The target was the phage gp6-like head-tail connector protein from Enterobacterales.

Target sequence: MTDFVTLKEVKDHLRRYIDEENDWLEDTISDASATVLDYVKGHRDEFIDEKGELIEGAALRRVRRGTLALIAVLDRIRAGEDKTAFPDGDLPFSVKAILRTLHVPTII

Starting minibinder sequence: SRALRNLIEANVDALVMGYDEFDSREEVKEAFRRAMRQLGVPEEEIERYLRVIDREIEEIERRRRRRRSQ

Modelled complex:
């Protein structure tokens, strides 16, 4: 399971430093990383090598940024506690926009 | 609705924080316009959000200039 961002990076991004949310944030990092990977998997070889290690560069930087953005959206929707604010099971449009260069549209 | 407004605002924040991944501020704004039109948001509200995006990005750039000057 590949996490694209660390707990520290997420806390710094959200400006959130209380430890009681660490479990939620760690679960959310794992879930968001998996979701982003699925979205950009057509370009996997640009940021993951044959051994499964991350390749530093522009592609990985964009993947990390998209992952942080997804986590920030999920955090804000959770904080609102409005169930109708949950995504429809698709990525937020901001995340899709950030990741646009790494996405291969499904044709059919 | 309030749920849609909350989602839009969360995505605005995400676009602003990630604007460095775009070639220009105009590309950020066009991505936002396209998404809003697909959701059926009235043009007047789209323009209001675009002004927010402009203001937020300018504030980030202003802070970056101050740090480099110090």
């Amino acid at each position: 399971m590949t996490d694209f961002v660390t707990l520290k990076e997420v806390k710094d991004h959200l400006r959130r430093y209380i430890d009681e949310e660490n479990d939620w944030l760690e679960d959310t990092i794992s879930d968001a990383s998996a979701t982003v990977l699925d979205y950009v998997k057509g370009h996997r070889d640009e940021f993951i090598d044959e051994k499964g290690e991350l390749i530093e560069g522009a592609a990985l930087r964009r993947v990390r940024r998209g992952t942080l953005a997804l986590i920030a959206v999920l955090d804000r929707i959770r904080a609102g506690e409005d169930k109708t604010a949950f995504p429809d099971g698709d990525l937020p449009f901001s995340v899709k926009a950030i990741l646009r260069t790494l996405h291969v549209p499904t044709i059919i | 609705s309030r749920a849609l407004r909350n989602l839009i605002e969360a995505n605005v924040d995400a676009l602003v924080m990630g604007y460095d991944e775009f070639d220009s501020r105009e590309e950020v704004k066009e991505a936002f316009r396209r998404a809003m039109r697909q959701l059926g948001v009235p043009e007047e509200e789209i323009e209001r959000y675009l002004r927010v995006i402009d203001r937020e990005i300018e504030e980030i750039e202003r802070r970056r200039r101050r740090r480099r000057s110090q």

All structures and all effects of sequence changes described here were computed, not measured.

The swap E9W, in the binder's first helix, was predicted to be strongly deleterious. E9 had formed a salt bridge with target R76, and with tryptophan the binder had no reliable placement. Trading an acid for a bulky, uncharged ring probably suited this basic site poorly. The starting design remained the parent sequence, the best so far and the basis for comparison.

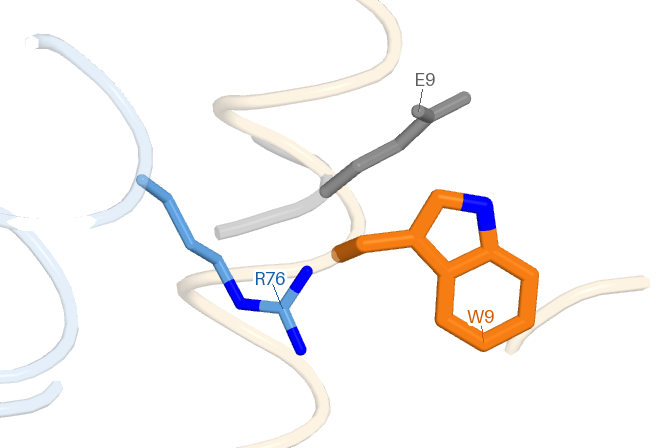
E9W beside target R76, with the old side chain gray, the new one orange and target residues blue. Throughout, dashed lines are the polar contacts of just the one model drawn; the description keeps to bonds found in a majority of the models.

A10F, one position along, was also predicted to be strongly deleterious. The alanine had rested against target V73 and R76, whereas the variant could not be docked with confidence. A space that fitted a methyl group likely had no room for a phenyl ring.

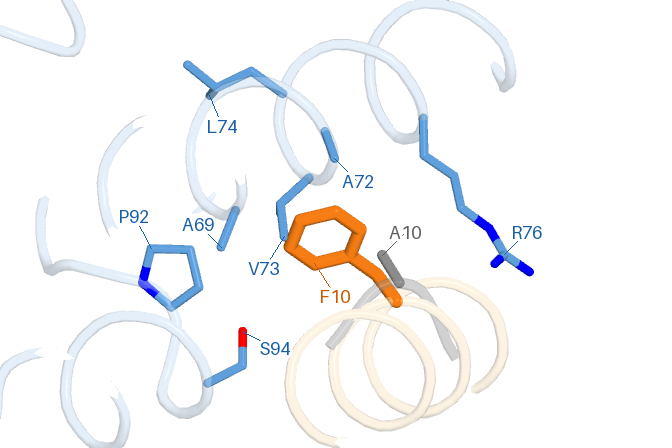
A10F overlaid on the parent's pose, near target A69, V73 and R76.

E9D was predicted to be neutral. Although one methylene shorter, aspartate kept the salt bridge to target R76, suggesting some latitude in the length of the acid. The parent sequence kept E9.

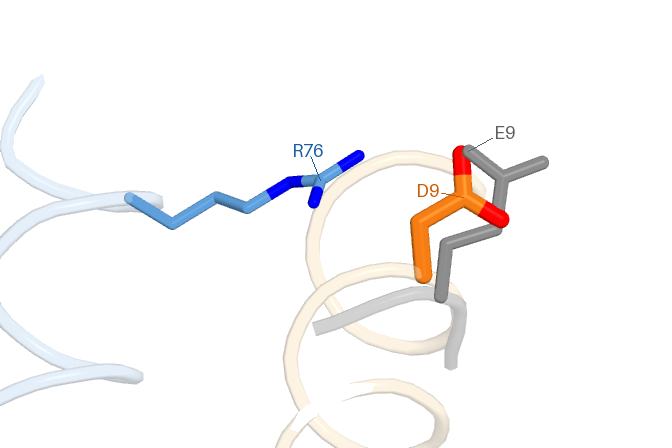
E9D next to target R76.

For E21D, at the end of the first helix, the prediction was deleterious. E21 had lain against target R62, R65 and I98, with a hydrogen bond from its backbone to R62. The variant's position on the target was uncertain. Since the charge was unchanged, aspartate may have been too short to make the same packing contacts.

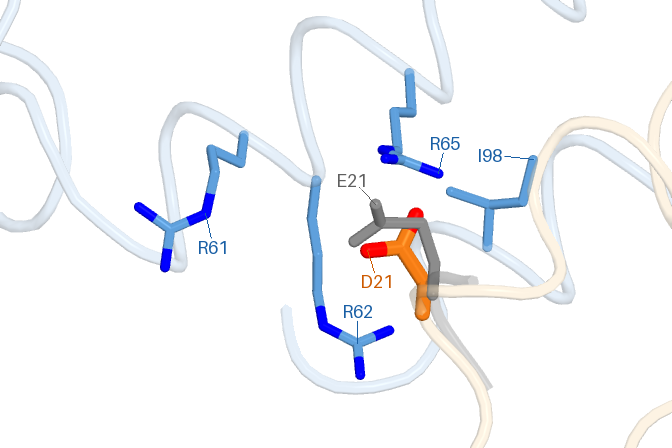
E21D among target R61, R62, R65 and I98.

Together, N11E in the first helix and A35G in the second were predicted to be strongly beneficial. Like asparagine, E11 lay against target F93 and S94 and hydrogen-bonded to both backbones and to the S94 side chain, but it also reached P92. A35 had pressed against target F93, which glycine only grazed. Binder L39 now met that ring, while binder A14 lost contact with target A69. Removing the methyl may have let the second helix settle differently around F93, though this variant alone could not apportion the gain. It became the parent sequence.

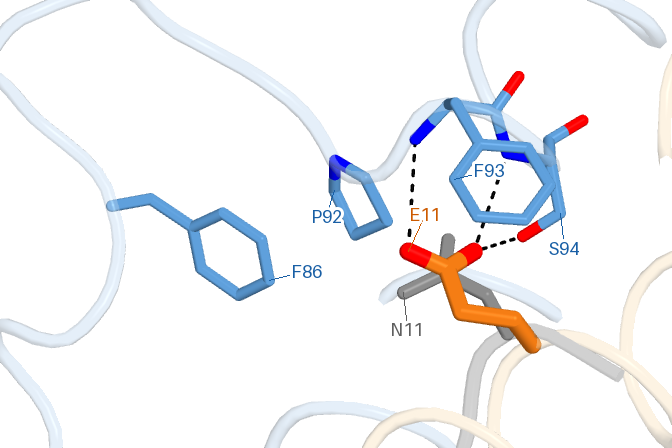
N11E beside target F86, P92, F93 and S94.

The pair E11Q and D20E was predicted to be neutral. Glutamine kept the packing and the hydrogen bonds to target S94, losing only the one to the F93 backbone. Binder E20 bridged to target R65 as D20 had, while binder M17 lost contact with target L68 and A69. Both swaps preserved much of the original polar chemistry, and neither was retained.

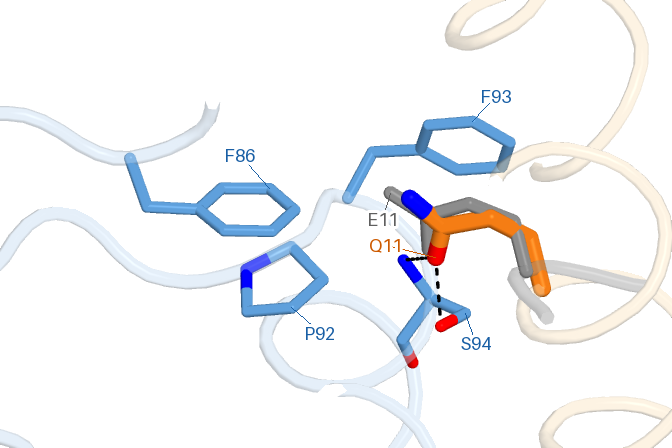
E11Q with target P92, F93 and S94.

Reverting with E11N was predicted to be neutral too. Asparagine gave up the contact with target P92 and the hydrogen bond to F93, but still bonded to S94. This variant differed from the starting design only by A35G, so the glycine probably accounted for most of the earlier gain. E11 stayed in the parent sequence.

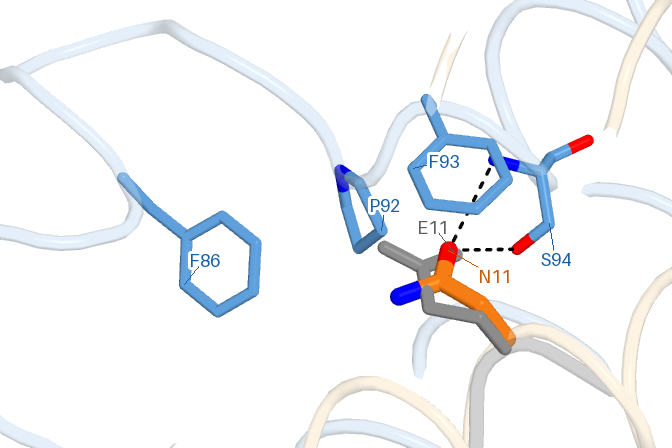
E11N near target F93 and S94.

Combining E11R with F22K, in the loop between the binder's helices, was predicted to be strongly deleterious. No dependable complex emerged. The swaps removed both the acid that bonded to target F93 and S94 and the ring that covered target A97 and I98. Each put a positive charge near an arginine-rich surface, and either could have been responsible.

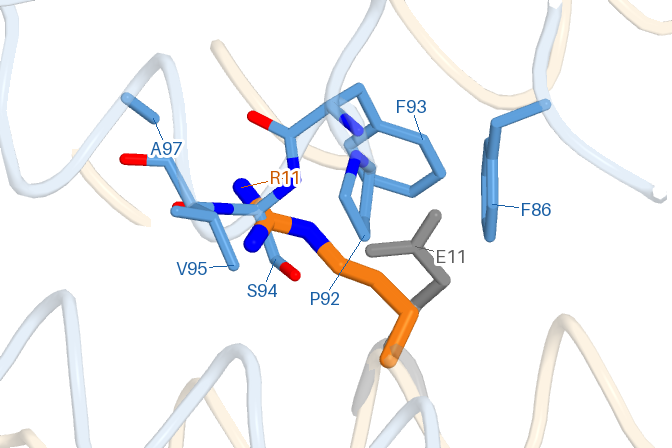
E11R overlaid on the parent's pose, beside target P92, F93, S94 and V95.

M36A, in the second helix, was predicted to be beneficial. Methionine had only brushed target F93 in the parent sequence, and alanine did the same, so the contacts did not explain the gain. A smaller side chain may have eased packing within the binder near F93. The swap joined N11E and A35G in the parent sequence.

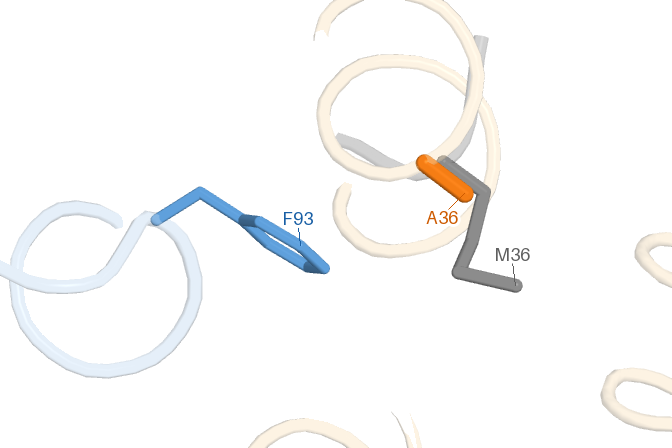
M36A near target F93.

On its own, E11R was predicted to be strongly deleterious. The binder again lacked a well-defined pose, so F22K was not needed for that effect. Glutamate can accept hydrogen bonds from the target backbone at F93 and S94, whereas the arginine side chain is a donor and probably could not take its place.

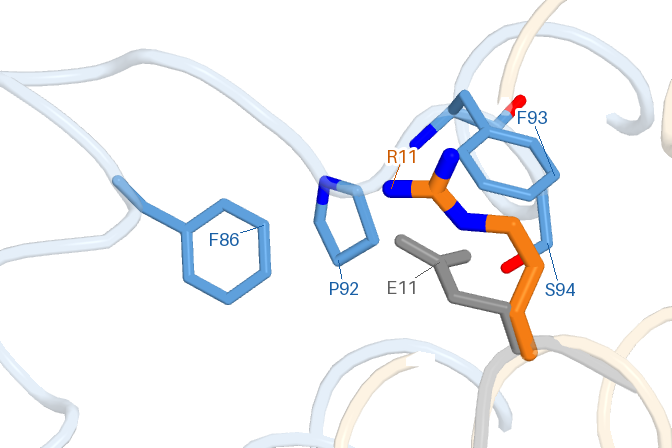
E11R superimposed on the parent's pose, with target F86, P92, F93 and S94.

A neutral effect was predicted for D13G, in the first helix. The salt bridge from D13 to target R76 disappeared and glycine made no lasting contact, but binder N6 gained a hydrogen bond to R76. That may have compensated, or the bridge may have contributed little. D13 was kept.

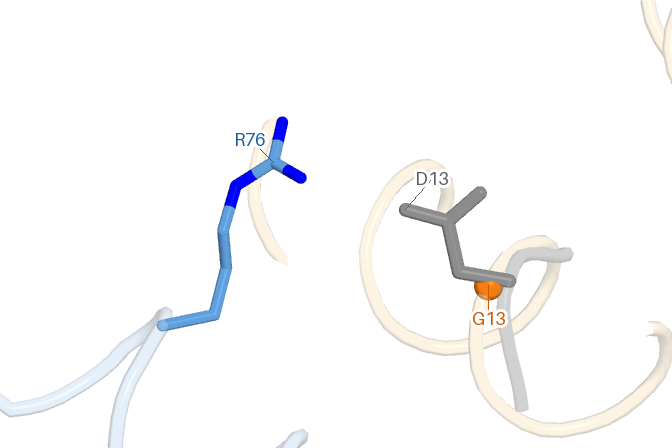
D13G beside target R76.

E11M was predicted to be strongly deleterious. Methionine still lay against target P92, F93 and S94 but made none of glutamate's hydrogen bonds. Elsewhere, binder A14 regained contact with target A69, and binder N6 stopped packing against target R76. Filling the space at position 11 was apparently insufficient without a side-chain oxygen to accept hydrogen bonds.

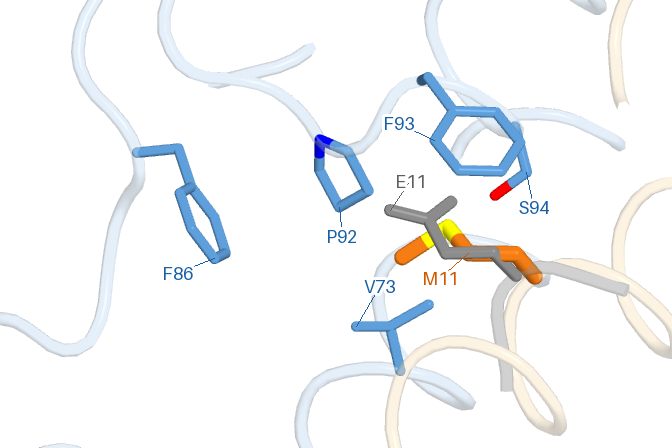
E11M among target V73, F86, P92, F93 and S94.

The prediction for G35N was deleterious. Asparagine made fuller contact with target F93 than glycine had, and the backbone of binder M17 gained a hydrogen bond to target R65. More contact did not help. As with the original alanine, a side chain here may have obstructed the preferred fit around F93.

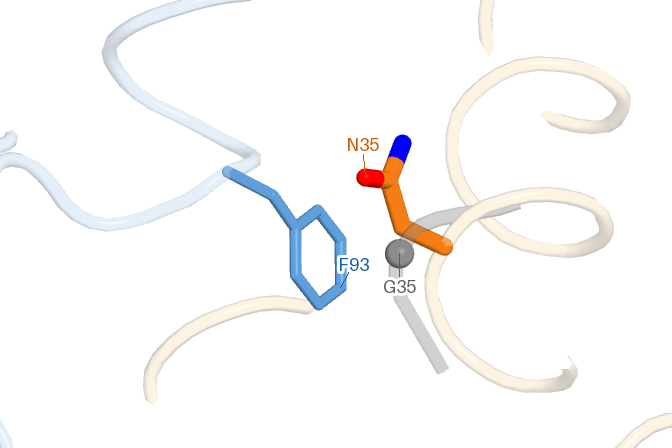
G35N next to target F93.

At the neighboring position, A36L was predicted to be strongly deleterious. Leucine pressed against target F93, which alanine had hardly reached. Binder N6 exchanged packing on target R76 for a hydrogen bond, and binder M17 lost its packing on target R65. Alanine had now outperformed both methionine and leucine, suggesting that bulk here disturbed how the helices sat on the target.

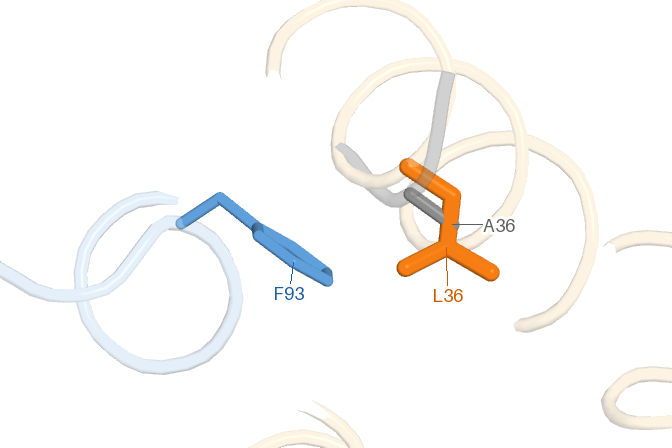
A36L next to target F93.

N6D with E21W, at opposite ends of the first helix, was predicted to be neutral. N6 had packed against target R76 and hydrogen-bonded to its backbone, while aspartate only skimmed R76 and I77. Tryptophan lost E21's salt bridges to target R61 and R62 and its contact with I98, but lay against R61, R62 and R65 and kept the backbone hydrogen bond. Binder M17 also lost target L68. Aromatic packing on the arginines may have offset these losses. Neither swap was adopted.

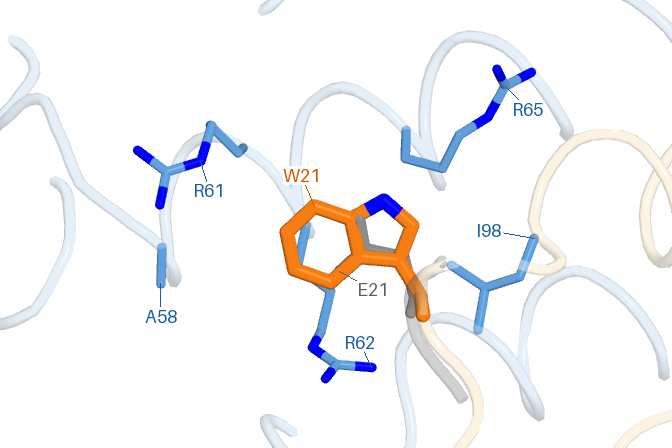
E21W among target R61, R62, R65 and I98.

The variant carrying E21Q and L39F was likewise predicted to be neutral. Glutamine gave up the salt bridges but still packed against target R62, R65 and I98, and its backbone hydrogen-bonded to R100 as well as R62. Binder F39 contacted target F93 as leucine had, and binder N6 traded packing on target R76 for a hydrogen bond. Reach seemed to matter more than charge at position 21, although the paired swap left room for compensation. The parent sequence was unchanged.

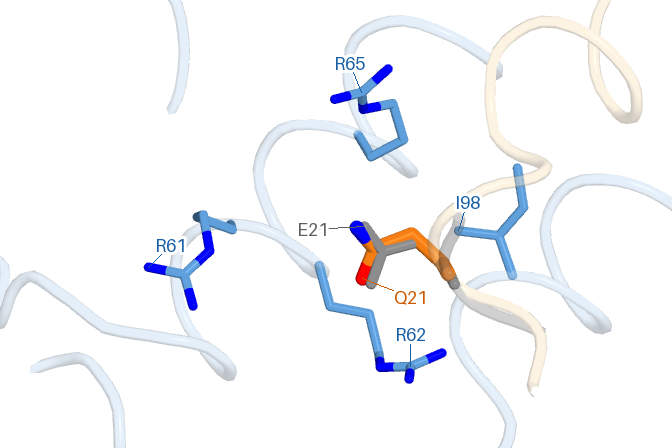
E21Q with target R61, R62, R65 and I98.

N6Q plus E11L was predicted to be strongly deleterious. Q6 lost its hold on target R76. L11 kept the packing on target P92, F93 and S94, but its only hydrogen bond ran from its own backbone to S94. Binder M17 lost target R65 and L68, and binder E21 lost its bridge to target R62. The result resembled E11M, pointing to the missing polar side chain, though N6Q may have contributed.

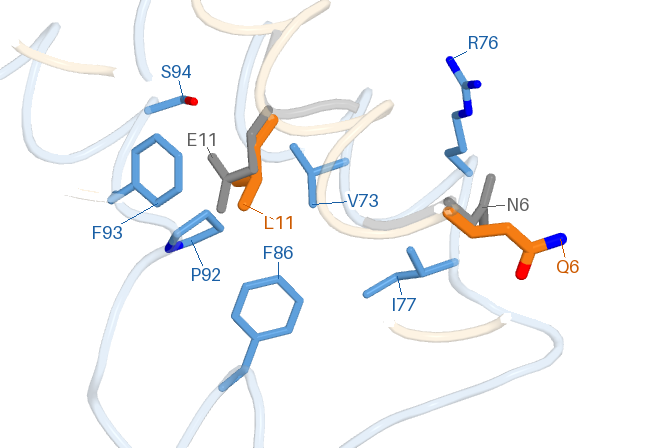
E11L and N6Q near target R76, P92, F93 and S94.

Pairing E11N with R25A, in the second helix, was predicted to be neutral. Asparagine no longer touched target P92 but kept the hydrogen bonds to F93 and S94, again suggesting that these were the important contacts. Neither residue at binder position 25 engaged the target consistently, and binder N6 lost its packing on target R76. The swaps were not kept.

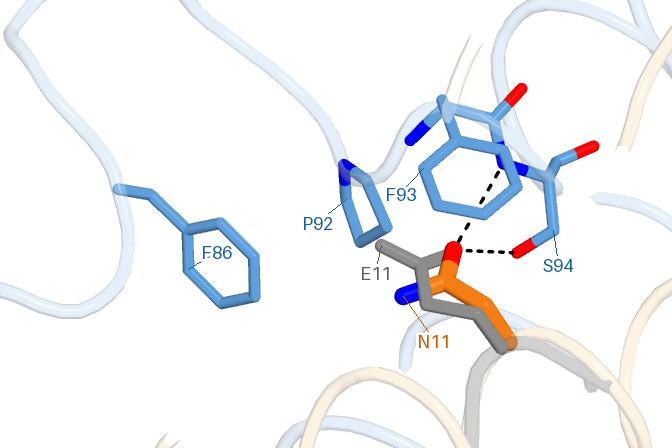
E11N beside target F86, P92, F93 and S94.

The best design overall carried N11E, A35G and M36A. It had a confidently modelled interface and was predicted to be a large improvement on the start.

Final sequence: SRALRNLIEAEVDALVMGYDEFDSREEVKEAFRRGARQLGVPEEEIERYLRVIDREIEEIERRRRRRRSQ

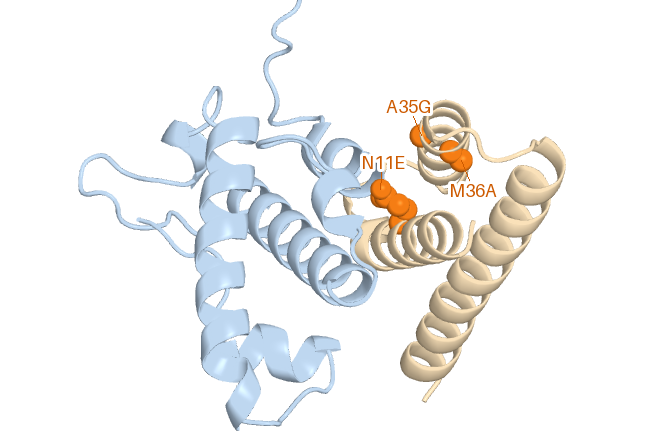
The final complex, with the target pale blue, the binder pale orange and the side chains that differ from the start as orange spheres.

The predictions favored a hydrogen-bond acceptor at binder position 11, facing target F93 and S94. Glutamate, glutamine and asparagine all served, while variants with methionine, leucine or arginine fared much worse. Around target F93, they favored glycine at binder position 35 and alanine at 36, with binder F32 and L39 supplying the hydrophobic contact. Position 10, against target V73 and R76, suited a small residue.

Beside target R76, either acid worked at binder position 9 in the starting design, while the salt bridge from binder D13 appeared dispensable. Position 21 seemed to need a side chain long enough to pack against target R62 and R65, but not necessarily a charged one. Binder M17, against target H13, R65, L68 and A69, and binder F22, against target A97, I98 and R100, added nonpolar packing, though neither was tested alone. The predictions argued against large rings at positions 9 and 10, a nonpolar or basic residue at 11, aspartate at 21, and added bulk at 35 or 36.